# Designing a nanobody against an ENTH domain-containing protein

Target, an ENTH domain-containing protein from Pancrustacea: MSTFIRRYAKYINEKAISYRTVAFDFCKVKRGKEDGTLRTMATDQLLKTLPVLQAQLDALLDFDCTANELTNGVINSAFMLLFRDLIRLFACYNDGIINLLEKYFEMNKKQITRVF

Starting nanobody, numbered sequentially like the target: QVQLVESGGGSVQAGGSLRLSCAASGSTSGIIIMGWFRQAPGKEREGVAALAVLIGYAYYANSVKGRFTVSLDNAKNTVYLQMNSLKPEDTALYYCAAIRFGSGGYPPPTIKYYWGQGTQVTVSA

Folding the sequences together gives this model.
């Protein structure tokens, strides 16, 4: 119980920090090549956003739950919400990484050195 | 700190094959992309191929698509570039590159770029 609560609190805190940093919820953005928020994001914003998204995803991937813990109705409900978030975050992350790969090919020397 | 060491360059006749390797060492956790750039004399550096480490997505320049394959050995932190059906136009200095998330304190983490010293590939007619 306390380990589950601690990990859930860690994820919620990362989500709050993320929202203050980028001013949107990664789980609620449009996705896809044509108009996805991360898929079409400009280089300067993308470079600031992806590390924040990675931190949120890392906090969620650090989470586990036993079958015995899932018999608790509150824990089961929280776990299902975390799983939904995981699916959405990973799709958002894929969009951002594909965008970064494409920009990486187009980056000139001046753009690359801005991150050092 | 991430260090990248390329190997496998050399001379080959047109139509031949070469396999480049790039070993990453140091603080390699957090590397999200590894890939290859090249620069021919008098030309701008251009991207060749890259791999998103976590998702396994590979991306290729149009000029090498179908001829070059990028791959990763996670256990060795090594990315490979298999170059087949080589053309004189592929002659260049080939650089390994990596993108890593930097450590962050109170400010969010940043993205860091790392480059190798390069390995020469020469394709004769």
């Amino acid at each position: 119980m306390s380990t589950f609560i601690r990990r859930y609190a860690k994820y919620i805190n990362e989500k709050a920090i993320s929202y203050r940093t980028v001013a949107f919820d990664f789980c609620k953005v449009k996705r896809g090549k044509e108009d996805g928020t991360l898929r079409t994001m400009a280089t300067d914003q993308l470079l600031k956003t992806l590390p924040v998204l990675q931190a949120q995803l890392d906090a969620l991937l650090d989470f586990d739950c036993t079958a015995n813990e899932l018999t608790n109705g509150v824990i089961n409900s929280a776990f299902m919400l975390l799983f939904r978030d995981l699916i959405r975050l990973f799709a958002c992350y894929n969009d951002g990484i594909i965008n970064l790969l494409e920009k990486y090919f187009e980056m000139n020397k001046k753009q690359i050195t801005r991150v050092f | 700190q991430v260090q990248l060491v390329e190997s496998g360059g050399g001379s080959v006749q047109a139509g031949g094959s070469l396999r480049l390797s790039c070993a990453a060492s140091g603080s390699t956790s957090g590397i999200i992309i590894m890939g290859w750039f090249r620069q021919a004399p008098g030309k701008e550096r251009e991207g060749v191929a890259a791999l998103a480490v976590l998702i396994g997505y590979a991306y290729y320049a149009n000029s090498v698509k179908g001829r070059f394959t990028v791959s990763l050995d996670n256990a060795k932190n090594t990315v490979y570039l298999q170059m087949n059906s080589l053309k004189p136009e592929d002659t260049a200095l080939y650089y390994c590159a990596a993108i890593r998330f930097g450590s962050g304190g109170y400010p969010p983490p940043t993205i860091k770029y790392y480059w190798g010293q390069g390995t020469q590939v020469t394709v004769s007619a």

All structures and outcomes here come from computer prediction, not measurement.

1. Does Y113N, in the binder's CDR3, make predicted binding better or worse than the starting design's? Far better. The tyrosine lies against target Y104, M107, I112, V115 and F116. Asparagine keeps Y104 and F116 and adds a hydrogen bond to Y104, while binder I99 and I111 now reach F116. A small polar group seems to fit here better than a ring. This design becomes the current lead.

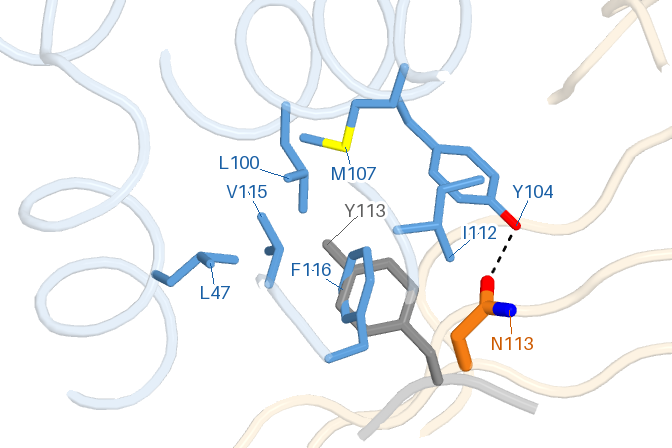
Y113N near target Y104, M107 and F116, with the old side chain gray, the new one orange and target residues blue. In every panel, a dashed line is a polar contact in that particular model; only those that persist from model to model count as bonds in the text.

2. True or false: P109E, in CDR3, changes predicted binding very little. True. The proline rests on target P51, which glutamate only grazes, but binder P108 takes up that contact and may compensate. The current lead stays.

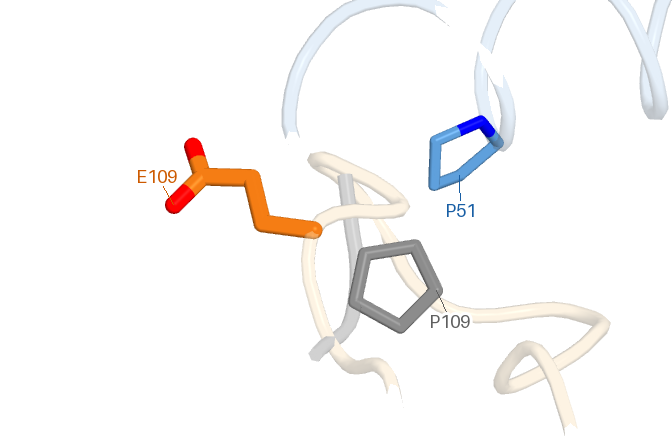
P109E beside target P51.

3. Do the CDR3 replacements F101L, K112I and N113V together raise predicted binding? They don't; they lower it sharply. Binder residue 101 keeps target P51 but loses L50 and Q54. Residue 112, which only brushed target F116, has no lasting contact. Valine at 113 also loses touch and cannot form the side-chain hydrogen bond to target Y104. The binder shifts position, and no single replacement can be blamed. All are dropped.

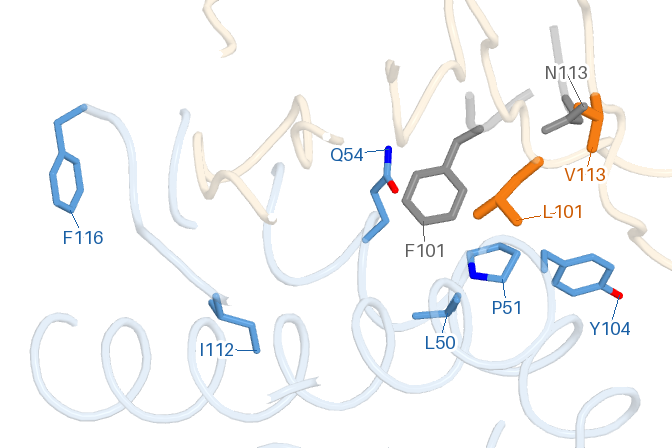
F101L and N113V with target L50, P51, Q54 and Y104.

4. What is the expected outcome of Y59R, in CDR2? Probably improved binding. Arginine keeps the tyrosine's contacts with target L101, E102 and F105 and adds salt bridges to E102 and E106. Binder Y57 also gains a hydrogen bond to E102. A long chain with a positive tip appears to suit this helix, where greasy and acidic residues sit together. Y59R joins the current lead.

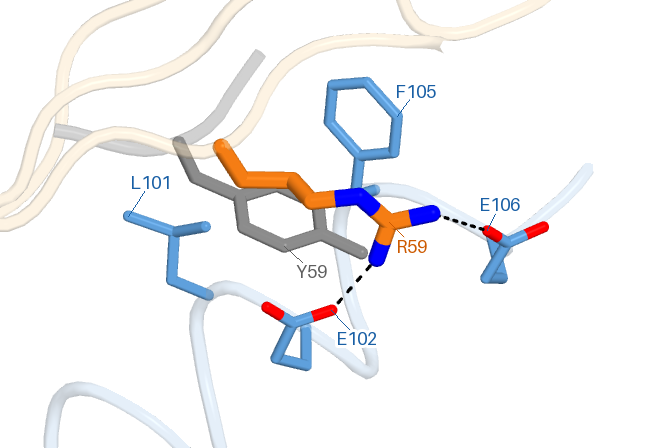
Y59R with target L101, E102, F105 and E106.

5. Could you tell me whether Y57A, in CDR2, improves predicted affinity? No, it drops. The tyrosine covers target I98 and L101 and hydrogen-bonds to E102, whereas alanine scarcely reaches L101. Binder I55 also loses target I98. Both the ring and its hydroxyl probably contribute, and Y57 stays.

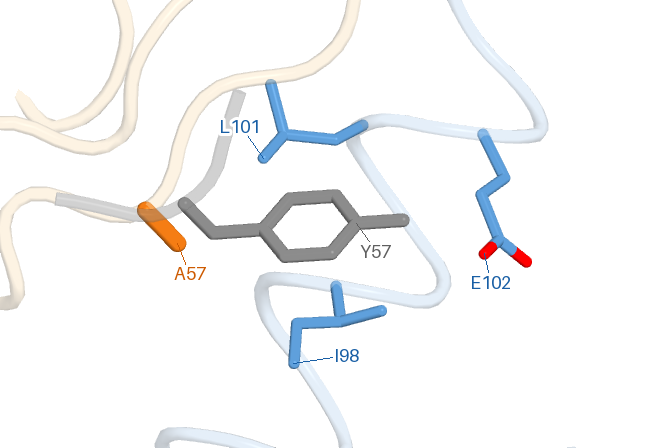
Y57A with target I98, L101 and E102.

6. Do I99L, P107R and I111F, all in CDR3, leave predicted binding better or worse than the current lead's? Better. Leucine at 99 meets the same target residues as isoleucine: L100, Y104 and F116. Residue 107 has no stable contact before or after. Phenylalanine at 111 keeps target L47, P51 and F116 and adds L50 and L100. Fuller coverage of this hydrophobic patch is a plausible cause, though none of the replacements is tested alone. All three enter the current lead.

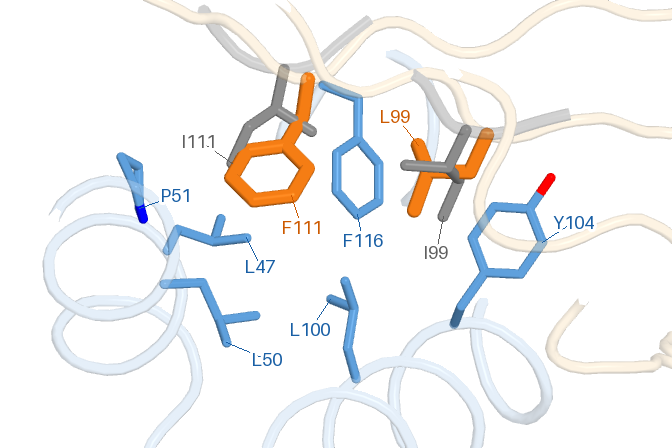
I111F and I99L with target L47, L50, P51, L100, Y104 and F116.

7. True or false: A52R, in CDR2, makes little difference to predicted binding. False; it deteriorates badly. The alanine lightly touches target I97 and L101. With arginine, the complex cannot be modelled reliably, so there are no new contacts to read. A long, charged chain may not fit beside those hydrophobic residues. A52 stays.

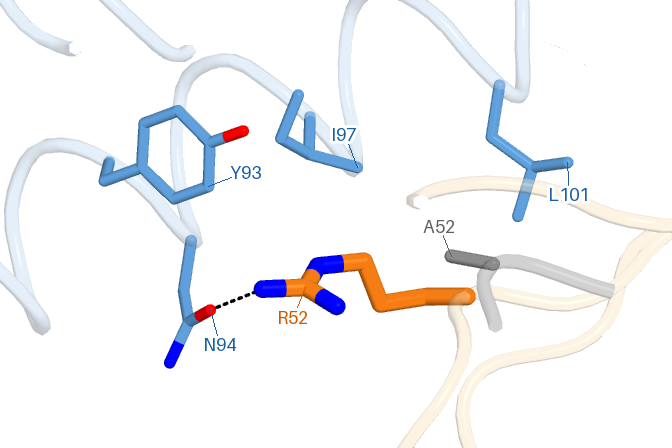
A52R near target I97 and L101.

8. Does combining I33V in CDR1 with A50F and Y57E in CDR2 raise predicted binding? It doesn't; it lowers it greatly. Valine at 33 keeps target L101 but loses L100 and Y104. Residue 50 trades target L101 for Y104 and F105. Glutamate at 57 holds only target I98, giving up L101 and the hydrogen bond to E102. The losses at 57 echo Y57A, but each replacement's share is unknown. The set is discarded.

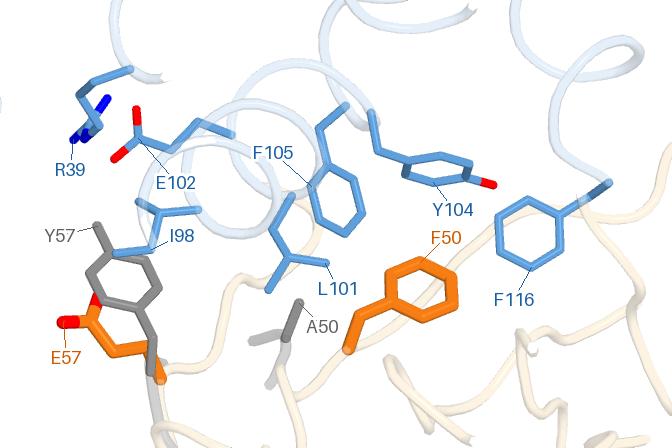
Y57E and A50F with target I98, L101, E102, Y104 and F105.

9. What should we expect from R59E, in CDR2? Probably much weaker binding. Glutamate still touches target L101, but loses F105 and the salt bridges, and puts a negative charge close to target E102. Binder Y57 loses its hydrogen bond too. Attraction has likely turned into repulsion, and R59 stays.

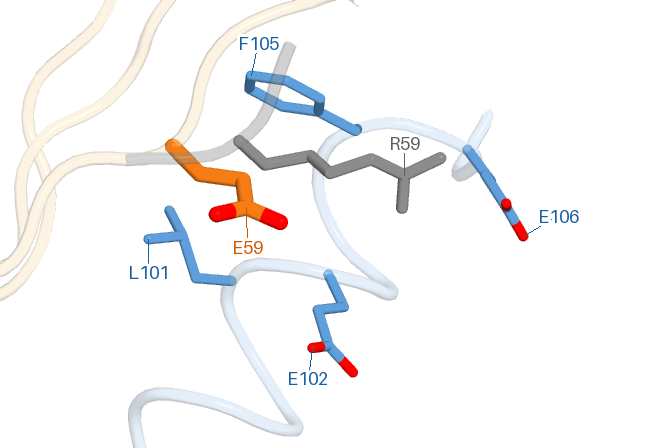
R59E with target L101, E102, F105 and E106.

10. Would R59M, at the same position, improve predicted affinity? No, it falls. Methionine preserves the contacts with target L101, E102 and F105, but cannot form salt bridges, and the hydrogen bond from binder Y57 disappears. Length and hydrophobic contact apparently do not make up for the charge. The current lead is unchanged.

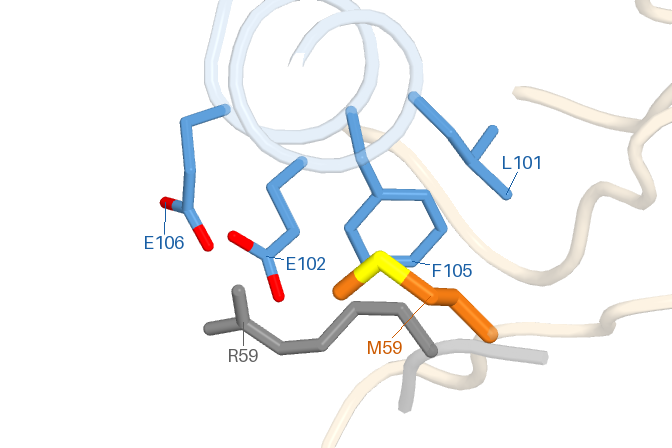
R59M with target L101, E102, F105 and E106.

11. Is predicted binding better or worse with F101I, in CDR3? Neither; it looks about equal. In the current lead, the phenylalanine touches target P51 and Q54. Isoleucine keeps both and reaches L50, while binder A50 loses target L101. An aromatic ring seems unnecessary here, but with no clear gain, F101 stays.

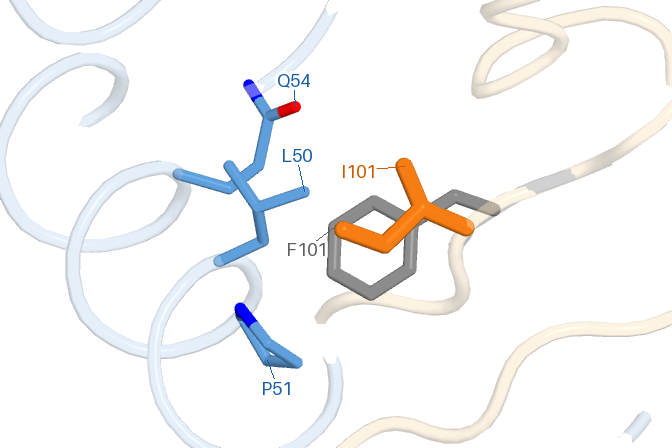
F101I with target L50, P51 and Q54.

12. True or false: R59Y, which restores the starting CDR2 residue, hardly changes predicted binding. False; it worsens. Tyrosine meets target L101, E102 and F105 as arginine does, but without the salt bridges to E102 and E106. This mirrors round 4 and again points to the positive charge. R59 is kept.

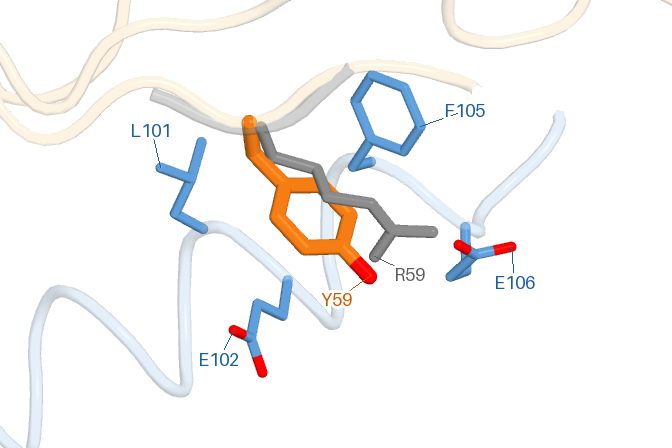
R59Y with target L101, E102, F105 and E106.

13. Say whether N113F, in CDR3, raises predicted binding. It doesn't; it lowers it steeply. Phenylalanine still touches target Y104 and I112, but the hydrogen bond to Y104 is gone. Binder L99 loses target Y104, and binder W115 loses target K109 and I112. As with the starting tyrosine, a ring here may displace neighbouring contacts. N113 stays.

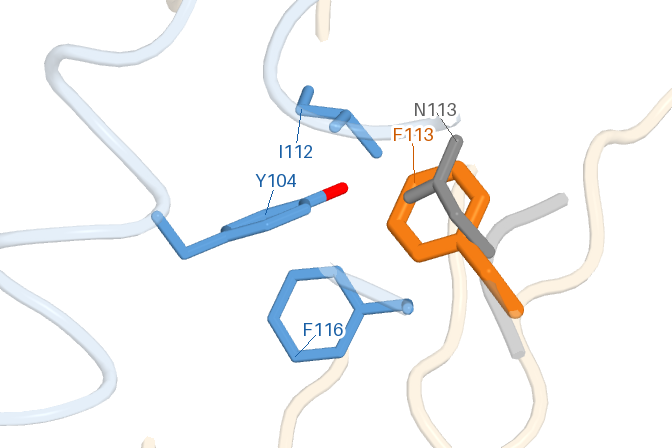
N113F with target Y104, I112 and F116.

14. What is the expected outcome of I33M in CDR1 with A50L and Y57L in CDR2? Probably diminished binding. Methionine at 33 exchanges target Y104 for I97, and leucine at 50 adds target Y104 and F105. Leucine at 57 keeps target I98 and L101 but loses E102 and its hydrogen bond. The added hydrophobic contact may not offset these losses, though the effects cannot be separated. None is carried forward.

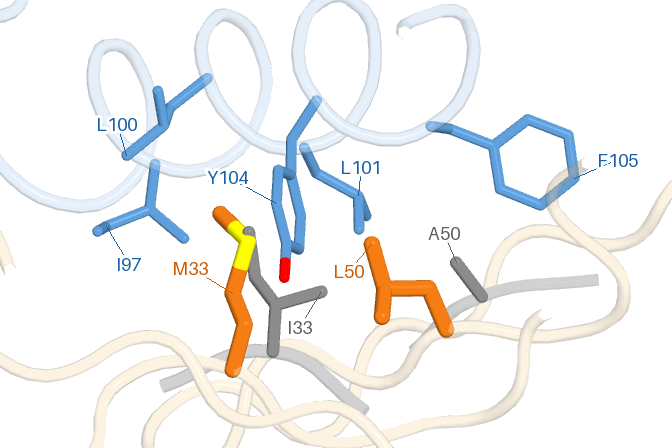
I33M and A50L with target I97, L100, L101, Y104 and F105.

15. Can you tell me whether L99F, in CDR3, improves predicted affinity? No, it drops a long way. The ring keeps target L100 and Y104 but swaps F116 for I112, while binder F37 loses target I112 and binder R45 loses target K109. The contacts alone do not explain so large a fall; the ring may be too bulky for a site that takes leucine or isoleucine. L99 stays.

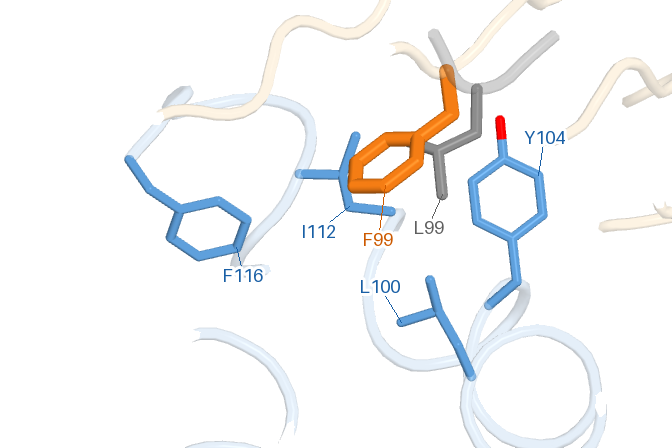
L99F with target L100, Y104, I112 and F116.

16. Does I33T, in CDR1, leave predicted binding better or worse? Worse. Isoleucine spans target L100, L101 and Y104, while threonine reaches only L101. Binder A50 and R59 lose target L101 as well. A shorter, more polar side chain probably covers this hydrophobic surface less well, and I33 is kept.

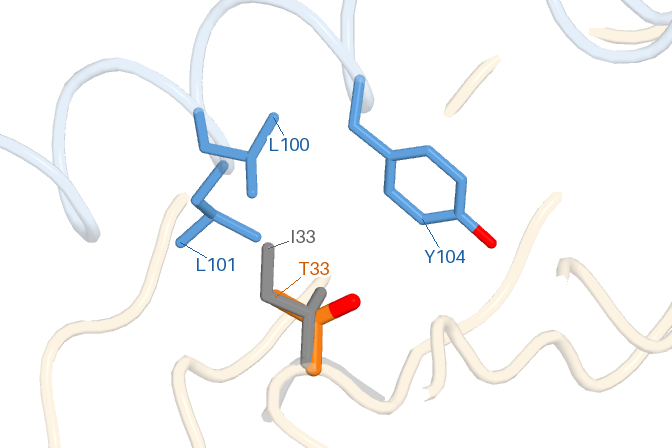
I33T with target L100, L101 and Y104.

The best design overall is the one from round 6, carrying Y59R, I99L, P107R, I111F and Y113N. It is predicted to bind far better than the starting nanobody, with a confidently modelled interface.

Final sequence: QVQLVESGGGSVQAGGSLRLSCAASGSTSGIIIMGWFRQAPGKEREGVAALAVLIGYARYANSVKGRFTVSLDNAKNTVYLQMNSLKPEDTALYYCAALRFGSGGYRPPTFKNYWGQGTQVTVSA

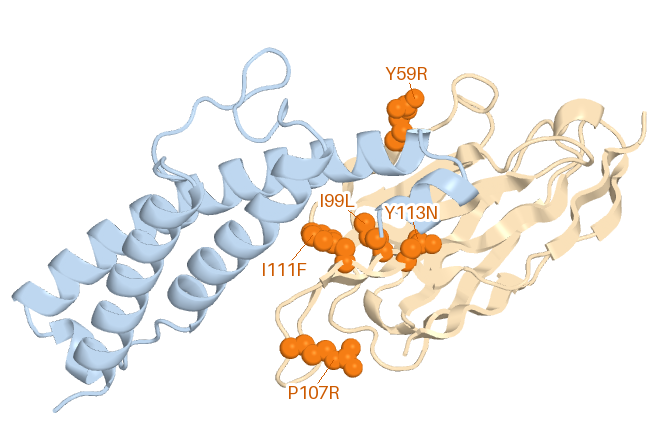
The final complex, with the target pale blue, the binder pale orange and side chains that differ from the start as orange spheres.

The predictions favor a binder that covers the target's hydrophobic helix surfaces and adds well-placed polar contacts. Binder I33 and L99 supply medium-sized aliphatic chains against target L100 and Y104. Binder F111 spreads over target L47, L50, P51, L100 and F116, although its benefit is seen only in combination. At binder position 101, phenylalanine and isoleucine serve about equally.

On the polar side, the predictions favor a small hydrogen-bonding residue, N113, against target Y104. They also favor tyrosine at 57 and a long, positive side chain, R59, facing the acidic patch of target E102 and E106. They argue against a ring at binder 99 or 113, arginine at 52, shortening 33 or 57, and an uncharged or, above all, negative residue at 59.